# An Antibody Fv Against a Putative Quinol Monooxygenase

The target is a putative quinol monooxygenase from *Exiguobacterium*.

Target sequence: MKMYALIGKLVTRSGNRDKLVSILSEAAKEVGGIAGCEAYRVHVSLDEPDTVFVYEVWKSEETHQASLTIPEVKAYIDQARPILENVERIATLELRS

Starting Fv, with VH and VL each numbered sequentially: VH: DVQLQESGPSLVKPSQTLSLTCSVTGDVKTYYRWSWIRKFPGNRLEYMGYVNLKGNTGYNPSLKSRISITRDTSKNQYYLDLNSVTTEDTATYYCANLSVGYWGQGTLVTVSA VL: DIVLTQSPATLSVTPGNSVSLSCRASQSVEFNLHWYQQKSHESPRLLIKFADVLMSGIPSRFSGSGSGTDFTLSINSVETEDFGMYFCQQSYSDNYTFGGGTKLEIK

Predicted complex (target, then binder):
Amino acid sequence: MKMYALIGKLVTRSGNRDKLVSILSEAAKEVGGIAGCEAYRVHVSLDEPDTVFVYEVWKSEETHQASLTIPEVKAYIDQARPILENVERIATLELRS
Amino acid sequence: DVQLQESGPSLVKPSQTLSLTCSVTGDVKTYYRWSWIRKFPGNRLEYMGYVNLKGNTGYNPSLKSRISITRDTSKNQYYLDLNSVTTEDTATYYCANLSVGYWGQGTLVTVSA
Amino acid sequence: DIVLTQSPATLSVTPGNSVSLSCRASQSVEFNLHWYQQKSHESPRLLIKFADVLMSGIPSRFSGSGSGTDFTLSINSVETEDFGMYFCQQSYSDNYTFGGGTKLEIK
Repeated sequence: MKMYALIGKLVTRSGNRDKLVSILSEAAKEVGGIAGCEAYRVHVSLDEPDTVFVYEVWKSEETHQASLTIPEVKAYIDQARPILENVERIATLELRS
Repeated sequence: DVQLQESGPSLVKPSQTLSLTCSVTGDVKTYYRWSWIRKFPGNRLEYMGYVNLKGNTGYNPSLKSRISITRDTSKNQYYLDLNSVTTEDTATYYCANLSVGYWGQGTLVTVSA
Repeated sequence: DIVLTQSPATLSVTPGNSVSLSCRASQSVEFNLHWYQQKSHESPRLLIKFADVLMSGIPSRFSGSGSGTDFTLSINSVETEDFGMYFCQQSYSDNYTFGGGTKLEIK
């Protein structure tokens, strides 16, 4: 079965990295319990200030798309939006092992 | 528009089971987690636990031996059962979705002989 | 359990003046600290999430600050509808806890 993975890059307004980590870590507890989510990992960049990476693995692209309609997920996104400068999906991936 | 309404008996005798229903109306089928919270006389709030869309639960350790939270997704109803109640369980009980900030109106349950 | 200690227990204020309410956690909760208002005979109303994120529909006179163990809710130019109880709540641990509350009353 081919799993769908993605890497997101989130750049915060200056000084807001750890607040974003707090929001995303709470959201990860909710998303990690959603059917079809196999991994949700929040990382701070060691190279770039105010930068967070999220690695996600889903059973399929469809399960990932369905998660975006979950109101709690939308609420966490809305709570993060004021502290974000940029959000970019930097890779979409097929898990092979 | 999501609305929450708690229902059940307002008076329960000691040693019995307190059973409450949370009815959720509106566009609610995709909401993931529903919680129960209670407020004691004197304004102390206590988180009791949750049930999520997968049926998983998490309970306050102080209640874990007595509490059960369940759901019927076809009816959009969530249930609280608290066994072996005492007068210390007298409180106003709320159902809520804490991620989005929706709370029911609350229902006062008095435990009295 | 993470204990949240709110101070003062009661705060008397004349409308138009500004106030600050304190919440102190027994251990770091990072930014996972949220503020509620509860008026008599009403449900709690979520004001602020994650220390300082103002919820939609909440007046801009409310603001929050802090991280770790020390948090503040500020109300700039208190209005008569602001009187009531204020609670902090942490979601850092899976066993959520609430503070004991601050009663905001007219002076």

All structures and outcomes here are computed, not measured, and real binding may differ.

## 1. VH Thr30, VL Ser93

Scoring asparagine in place of VH Thr30 and glycine in place of VL Ser93 suggests better binding. VH Asn30, like the threonine, only grazes the target around Pro71, and VL Gly93 brushes target Lys29. Such marginal contacts do not explain the gain. This mutant becomes the parent.

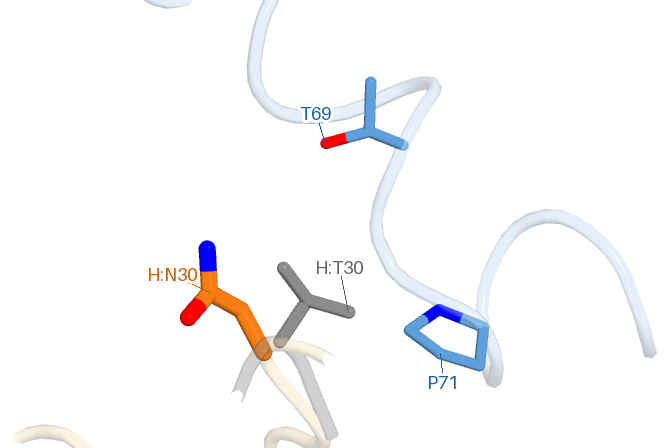
Asparagine (orange) in place of VH Thr30 (gray), near target Thr69 and Pro71 (blue). In every panel, a dashed line is a polar contact in that particular model; a bond that most other predictions lack is treated as absent in the text.

## 2. VL Ser91, VL Tyr96

Glycine in place of VL Ser91, with tryptophan in place of VL Tyr96, is predicted to be unfavorable for binding. The parent's two hydroxyls hydrogen-bond to target Glu26 and Glu30, respectively. Both bonds vanish, although tryptophan still rests against Glu30, suggesting that these carboxylates need well-placed donors.

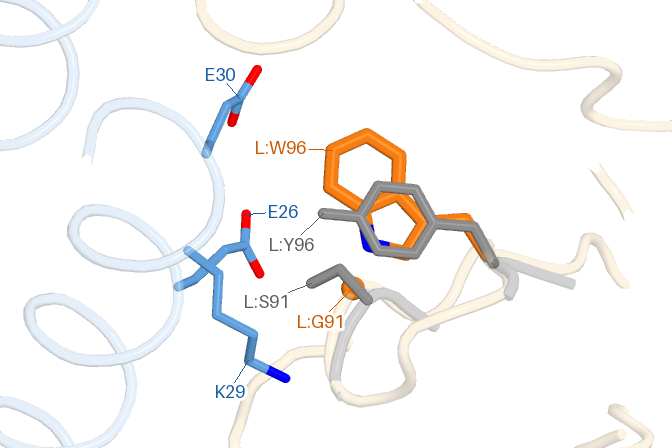
Glycine and tryptophan at VL 91 and 96, with target Glu26, Lys29 and Glu30.

## 3. VH Tyr31, VL Tyr92

With arginine in place of VH Tyr31 and asparagine in place of VL Tyr92, much predicted affinity is lost. In the parent, VH Tyr31 lies against target Pro71 and Glu72, and the VL Tyr92 backbone bonds to target Lys29. Aromatic rings suit proline, but the mutant cannot be placed reliably, so the cause is uncertain.

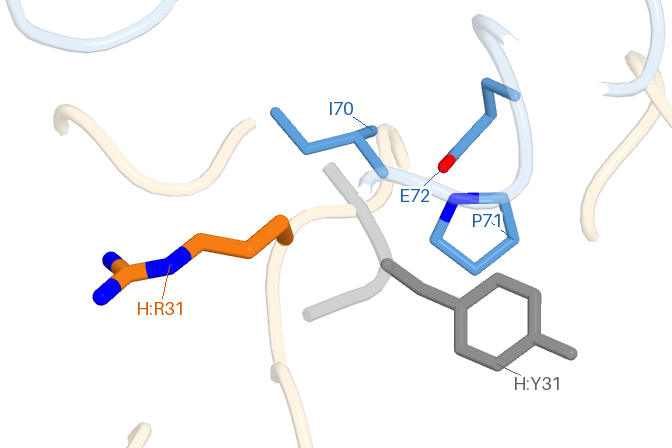
Arginine at VH 31, overlaid on the parent's pose, with target Ile70, Pro71 and Glu72.

## 4. VH Tyr32, VL Ser91, VL Gly93

Scoring tryptophan in place of VH Tyr32, threonine in place of VL Ser91 and phenylalanine in place of VL Gly93 suggests far poorer binding. VH Tyr32 fits against target Val31, Gly33 and Ile34, bonding to the Gly33 backbone. All three replacements add bulk, so crowding is plausible, but no dependable complex emerges to show it.

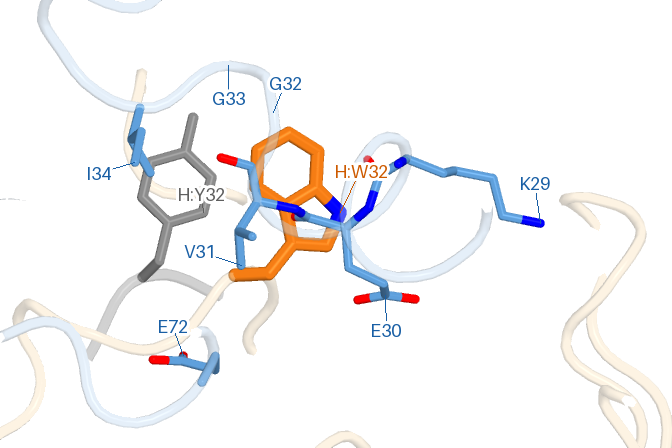
Tryptophan at VH 32, overlaid on the parent's pose, with target Val31, Gly33, Ile34 and Glu72.

## 5. VH Arg33, VL Glu30, VL Phe50

Glycine in place of VH Arg33, with proline in place of VL Glu30 and leucine in place of VL Phe50, is modelled as strongly unfavorable. The arginine's salt bridge to target Glu30 and backbone bond to target Glu72 disappear. Leucine keeps the phenylalanine's contact with target Ile23 but misses Tyr76. Either loss could matter.

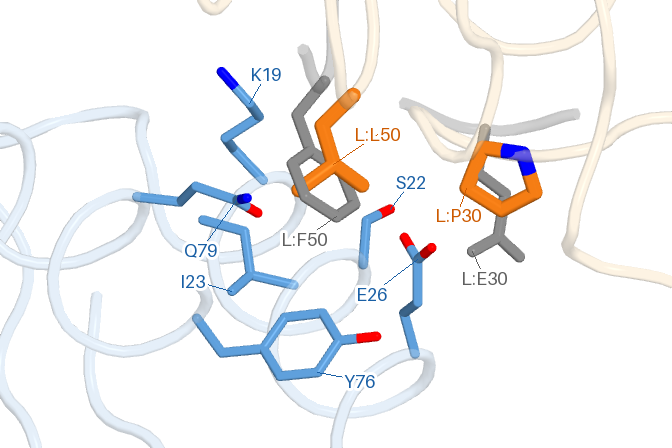
Proline and leucine at VL 30 and 50, with target Ser22, Ile23, Glu26 and Tyr76.

## 6. VH Ser99, VL Glu30

With asparagine in place of VH Ser99 and leucine in place of VL Glu30, computed affinity falls sharply. Asparagine preserves the hydrogen bond to target Tyr76, but the backbone bond to target Gln79 goes. VL 30 remains peripheral. These modest changes hardly account for so large a drop.

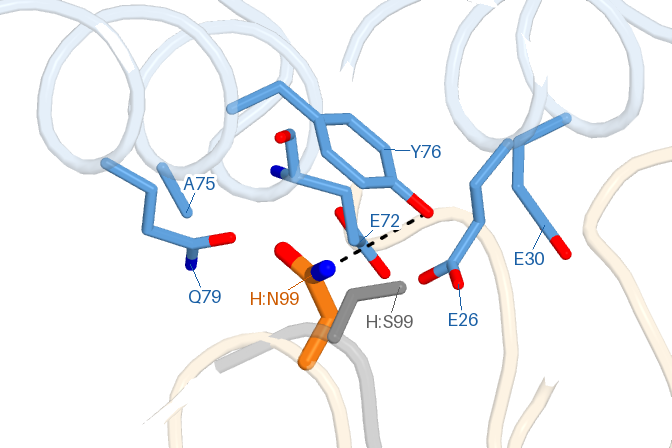
Asparagine at VH 99, with target Glu72, Tyr76 and Gln79.

## 7. VL Asn32, VL Gly93

Scoring histidine in place of VL Asn32 and glutamine in place of VL Gly93 suggests essentially unchanged binding. Histidine keeps the hydrogen bonds to target Ser22 and Glu26 and adds packing, while glutamine finds no steady partner. Loss of the VH Arg33 salt bridge may offset any benefit. The parent is retained.

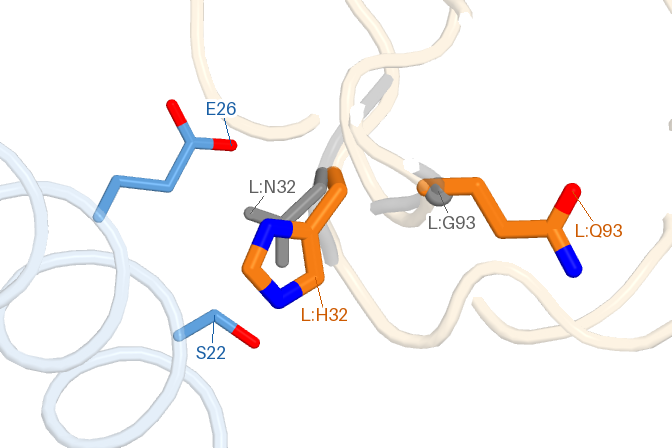
Histidine and glutamine at VL 32 and 93, with target Ser22 and Glu26.

## 8. VH Asn30, VH Arg33

Arginine in place of VH Asn30, with proline in place of VH Arg33, is expected to be highly unfavorable. Proline, lacking both charge and a backbone NH, keeps neither the salt bridge to target Glu30 nor the bond to Glu72. Neighboring VH Tyr32 also lets go of target Gly33, and the new arginine merely skims the surface.

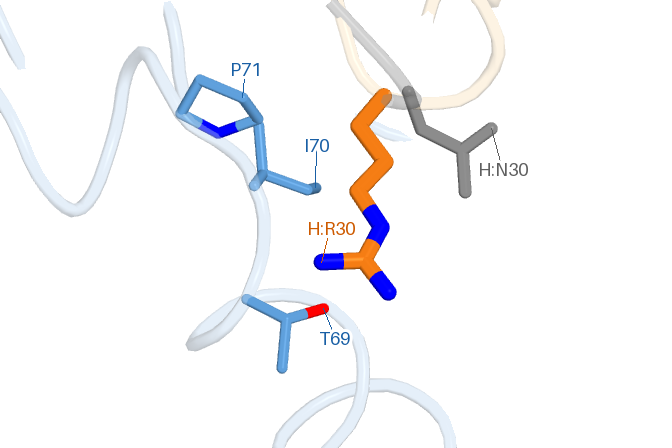
Arginine at VH 30, with target Thr69, Ile70 and Pro71.

## 9. VH Tyr31, VH Ser99

As a result of asparagine in place of VH Tyr31 and glutamate in place of VH Ser99, much predicted affinity is lost. No trustworthy binding mode is found. Judging from the parent, target Pro71 loses its aromatic partner, and the new carboxylate risks repulsion from target Glu30 and Glu72.

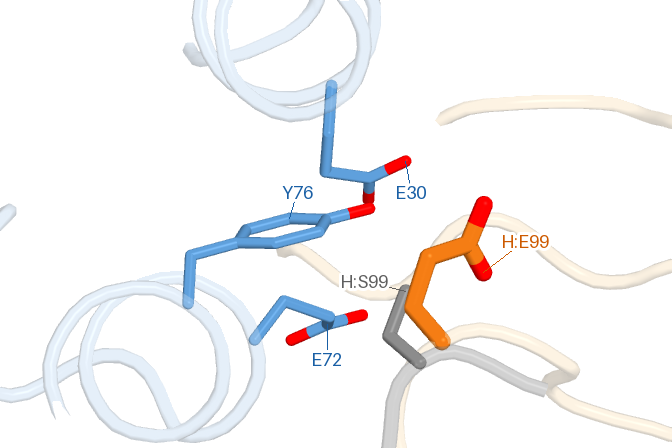
Glutamate at VH 99, with target Glu30, Glu72 and Tyr76.

## 10. VH Asn97, VL Phe50

Scoring tyrosine in place of VH Asn97 and histidine in place of VL Phe50 suggests much poorer binding. The asparagine hydrogen-bonds to target Glu72, whereas tyrosine makes no lasting contact. Histidine gains a bond to target Gln79 but gives up packing against Ser22 and Tyr76. The new bond apparently cannot repay these losses.

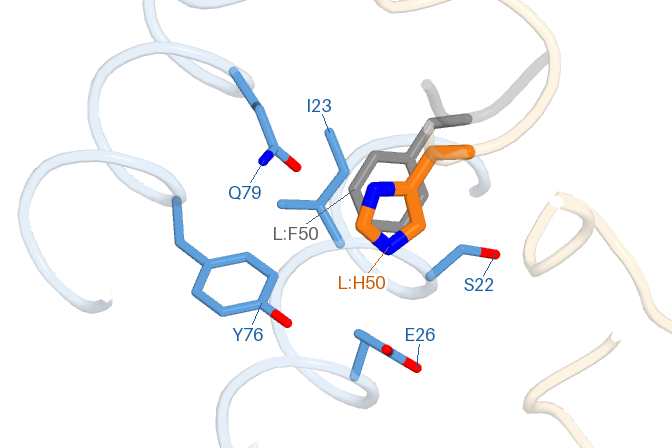
Histidine at VL 50, with target Ser22, Ile23, Glu26, Tyr76 and Gln79.

## 11. VH Tyr32, VL Phe50, VL Asp52

Arginine in place of VH Tyr32, with tyrosine in place of VL Phe50 and lysine in place of VL Asp52, is predicted to be very unfavorable. VL Asp52 forms a salt bridge with target Lys19, so charge reversal may bring repulsion. The ring against target Gly33 is also removed. The mutant's placement is too uncertain to confirm either explanation.

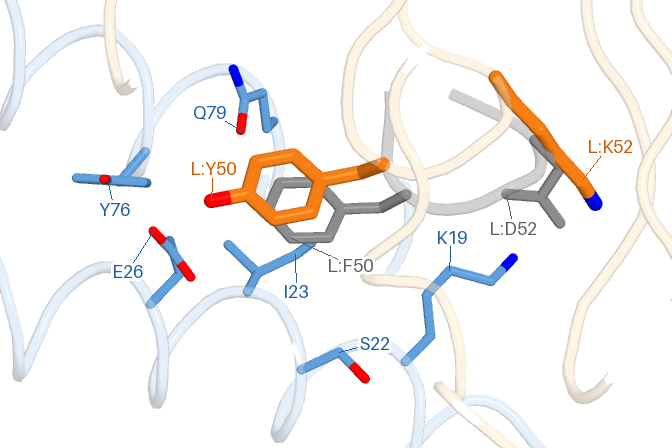
Tyrosine and lysine at VL 50 and 52, with target Lys19, Ile23 and Tyr76.

## 12. VL Glu30, VL Val53, VL Asn95

With arginine in place of VL Glu30, isoleucine in place of VL Val53 and serine in place of VL Asn95, predicted affinity is gained. Isoleucine keeps the valine's contact with target Gln79 and also reaches Lys19. Arginine only brushes target Ser22, and serine has no steady contact. The extra packing may help, but its effect is not isolated. All three replacements enter the parent.

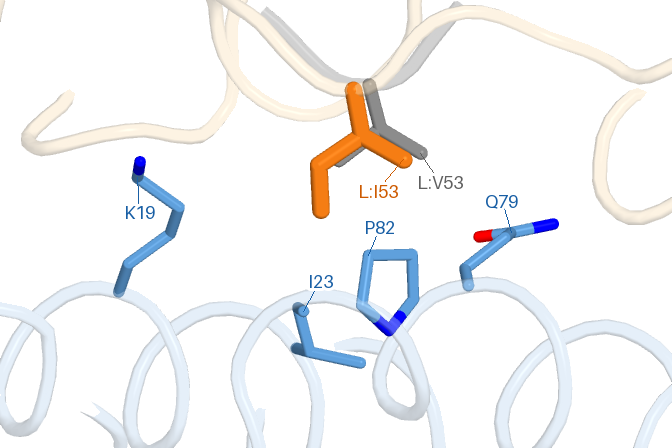
Isoleucine at VL 53, with target Lys19, Ile23, Gln79 and Pro82.

## 13. VL Asn32, VL Ile53

Scoring arginine in place of VL Asn32 and lysine in place of VL Ile53 suggests far poorer binding. Arginine may be too long to reproduce the bonds to target Ser22 and Glu26, and lysine would bring like charge near target Lys19. Without a reliable complex, both remain inferences.

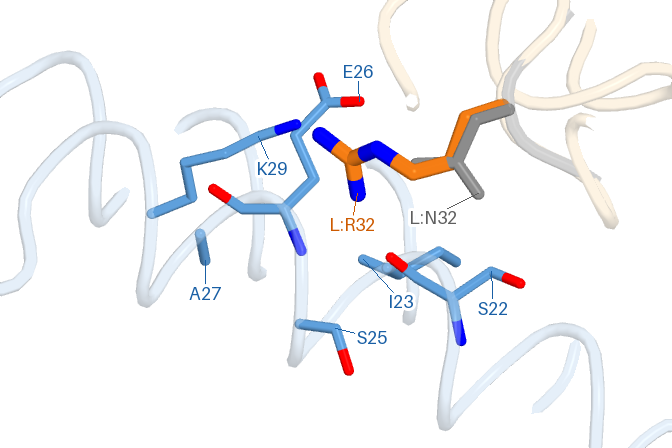
Arginine at VL 32, overlaid on the parent's pose, with target Ser22, Glu26 and Lys29.

## 14. VH Lys54, VH Ser99

Asparagine in place of VH Lys54, with leucine in place of VH Ser99, is modelled as favorable for binding. Asparagine maintains the bond to the target Gly33 backbone. Leucine forgoes hydrogen bonds to target Tyr76 and Gln79 but packs against Glu30 as well as Glu72 and Tyr76. Fuller packing may outweigh the lost bonds, though either replacement could contribute. Both are carried forward.

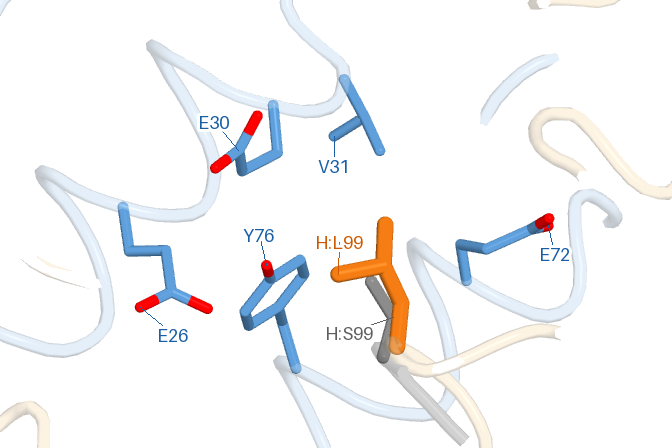
Leucine at VH 99, with target Glu30, Glu72 and Tyr76.

## 15. VH Tyr31, VH Leu99

As a result of arginine in place of VH Tyr31 and serine in place of VH Leu99, much computed affinity is lost. Arginine still touches target Pro71 and adds a salt bridge to Glu72, while serine recovers its hydrogen bonds. These polar gains seemingly cannot substitute for the tyrosine ring, the leucine, or both. The parent stands.

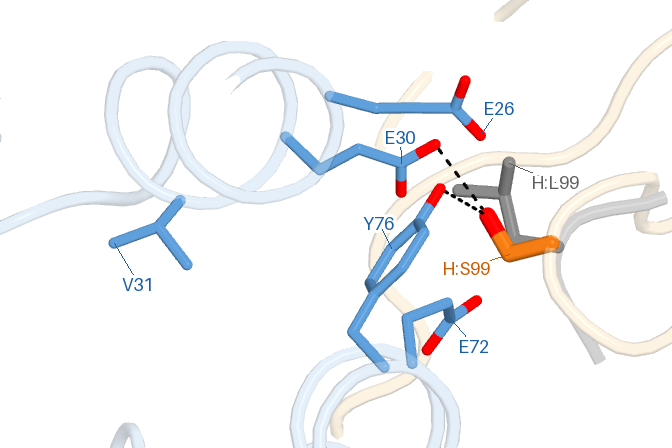
Serine at VH 99, with target Glu30, Glu72 and Tyr76.

## What the target wants

The best design is mutant 14, predicted to bind far better than the starting Fv. It carries VH Asn30, Asn54 and Leu99, and VL Arg30, Ile53, Gly93 and Ser95.

Final sequence: VH: DVQLQESGPSLVKPSQTLSLTCSVTGDVKNYYRWSWIRKFPGNRLEYMGYVNLNGNTGYNPSLKSRISITRDTSKNQYYLDLNSVTTEDTATYYCANLLVGYWGQGTLVTVSA VL: DIVLTQSPATLSVTPGNSVSLSCRASQSVRFNLHWYQQKSHESPRLLIKFADILMSGIPSRFSGSGSGTDFTLSINSVETEDFGMYFCQQSYGDSYTFGGGTKLEIK

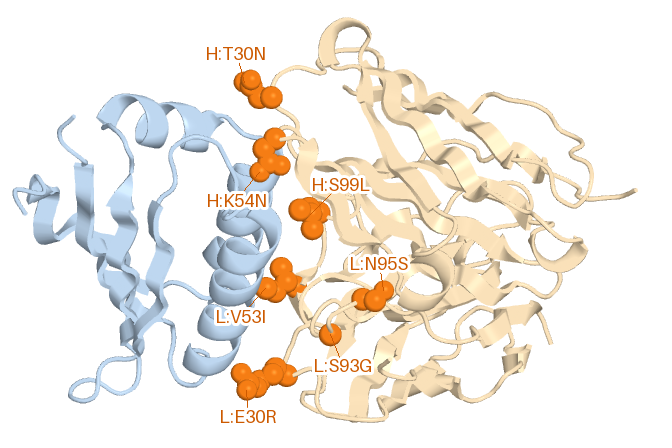
The final complex, with the target pale blue, the Fv pale orange and the replaced side chains as orange spheres.

The predictions favor hydrogen-bond donors around three target glutamates. Glu26 pairs with VL Asn32 and Ser91, Glu30 with VH Arg33 and VL Tyr96, and Glu72 with VH Asn97 and the backbone of VH 32 and 33. Histidine also appears tolerated at VL 32. Target Lys19 is matched by acidic VL Asp52, and the target Gly33 backbone by a donor at VH 54.

They also favor aromatic and aliphatic packing: VH Tyr31 on target Pro71, VH Tyr32 on the target's Gly33–Ile34 loop, VL Phe50 on target Ile23 and Tyr76, VH Leu99 beside that same tyrosine, and VL Ile53 on target Gln79.

They disfavor mutants that replace those rings, remove VH Arg33 or Asn97, put an acid at VH 99, or add positive charge at VL 32, 52 or 53. Because every mutant combines replacements, each single-position preference remains an inference.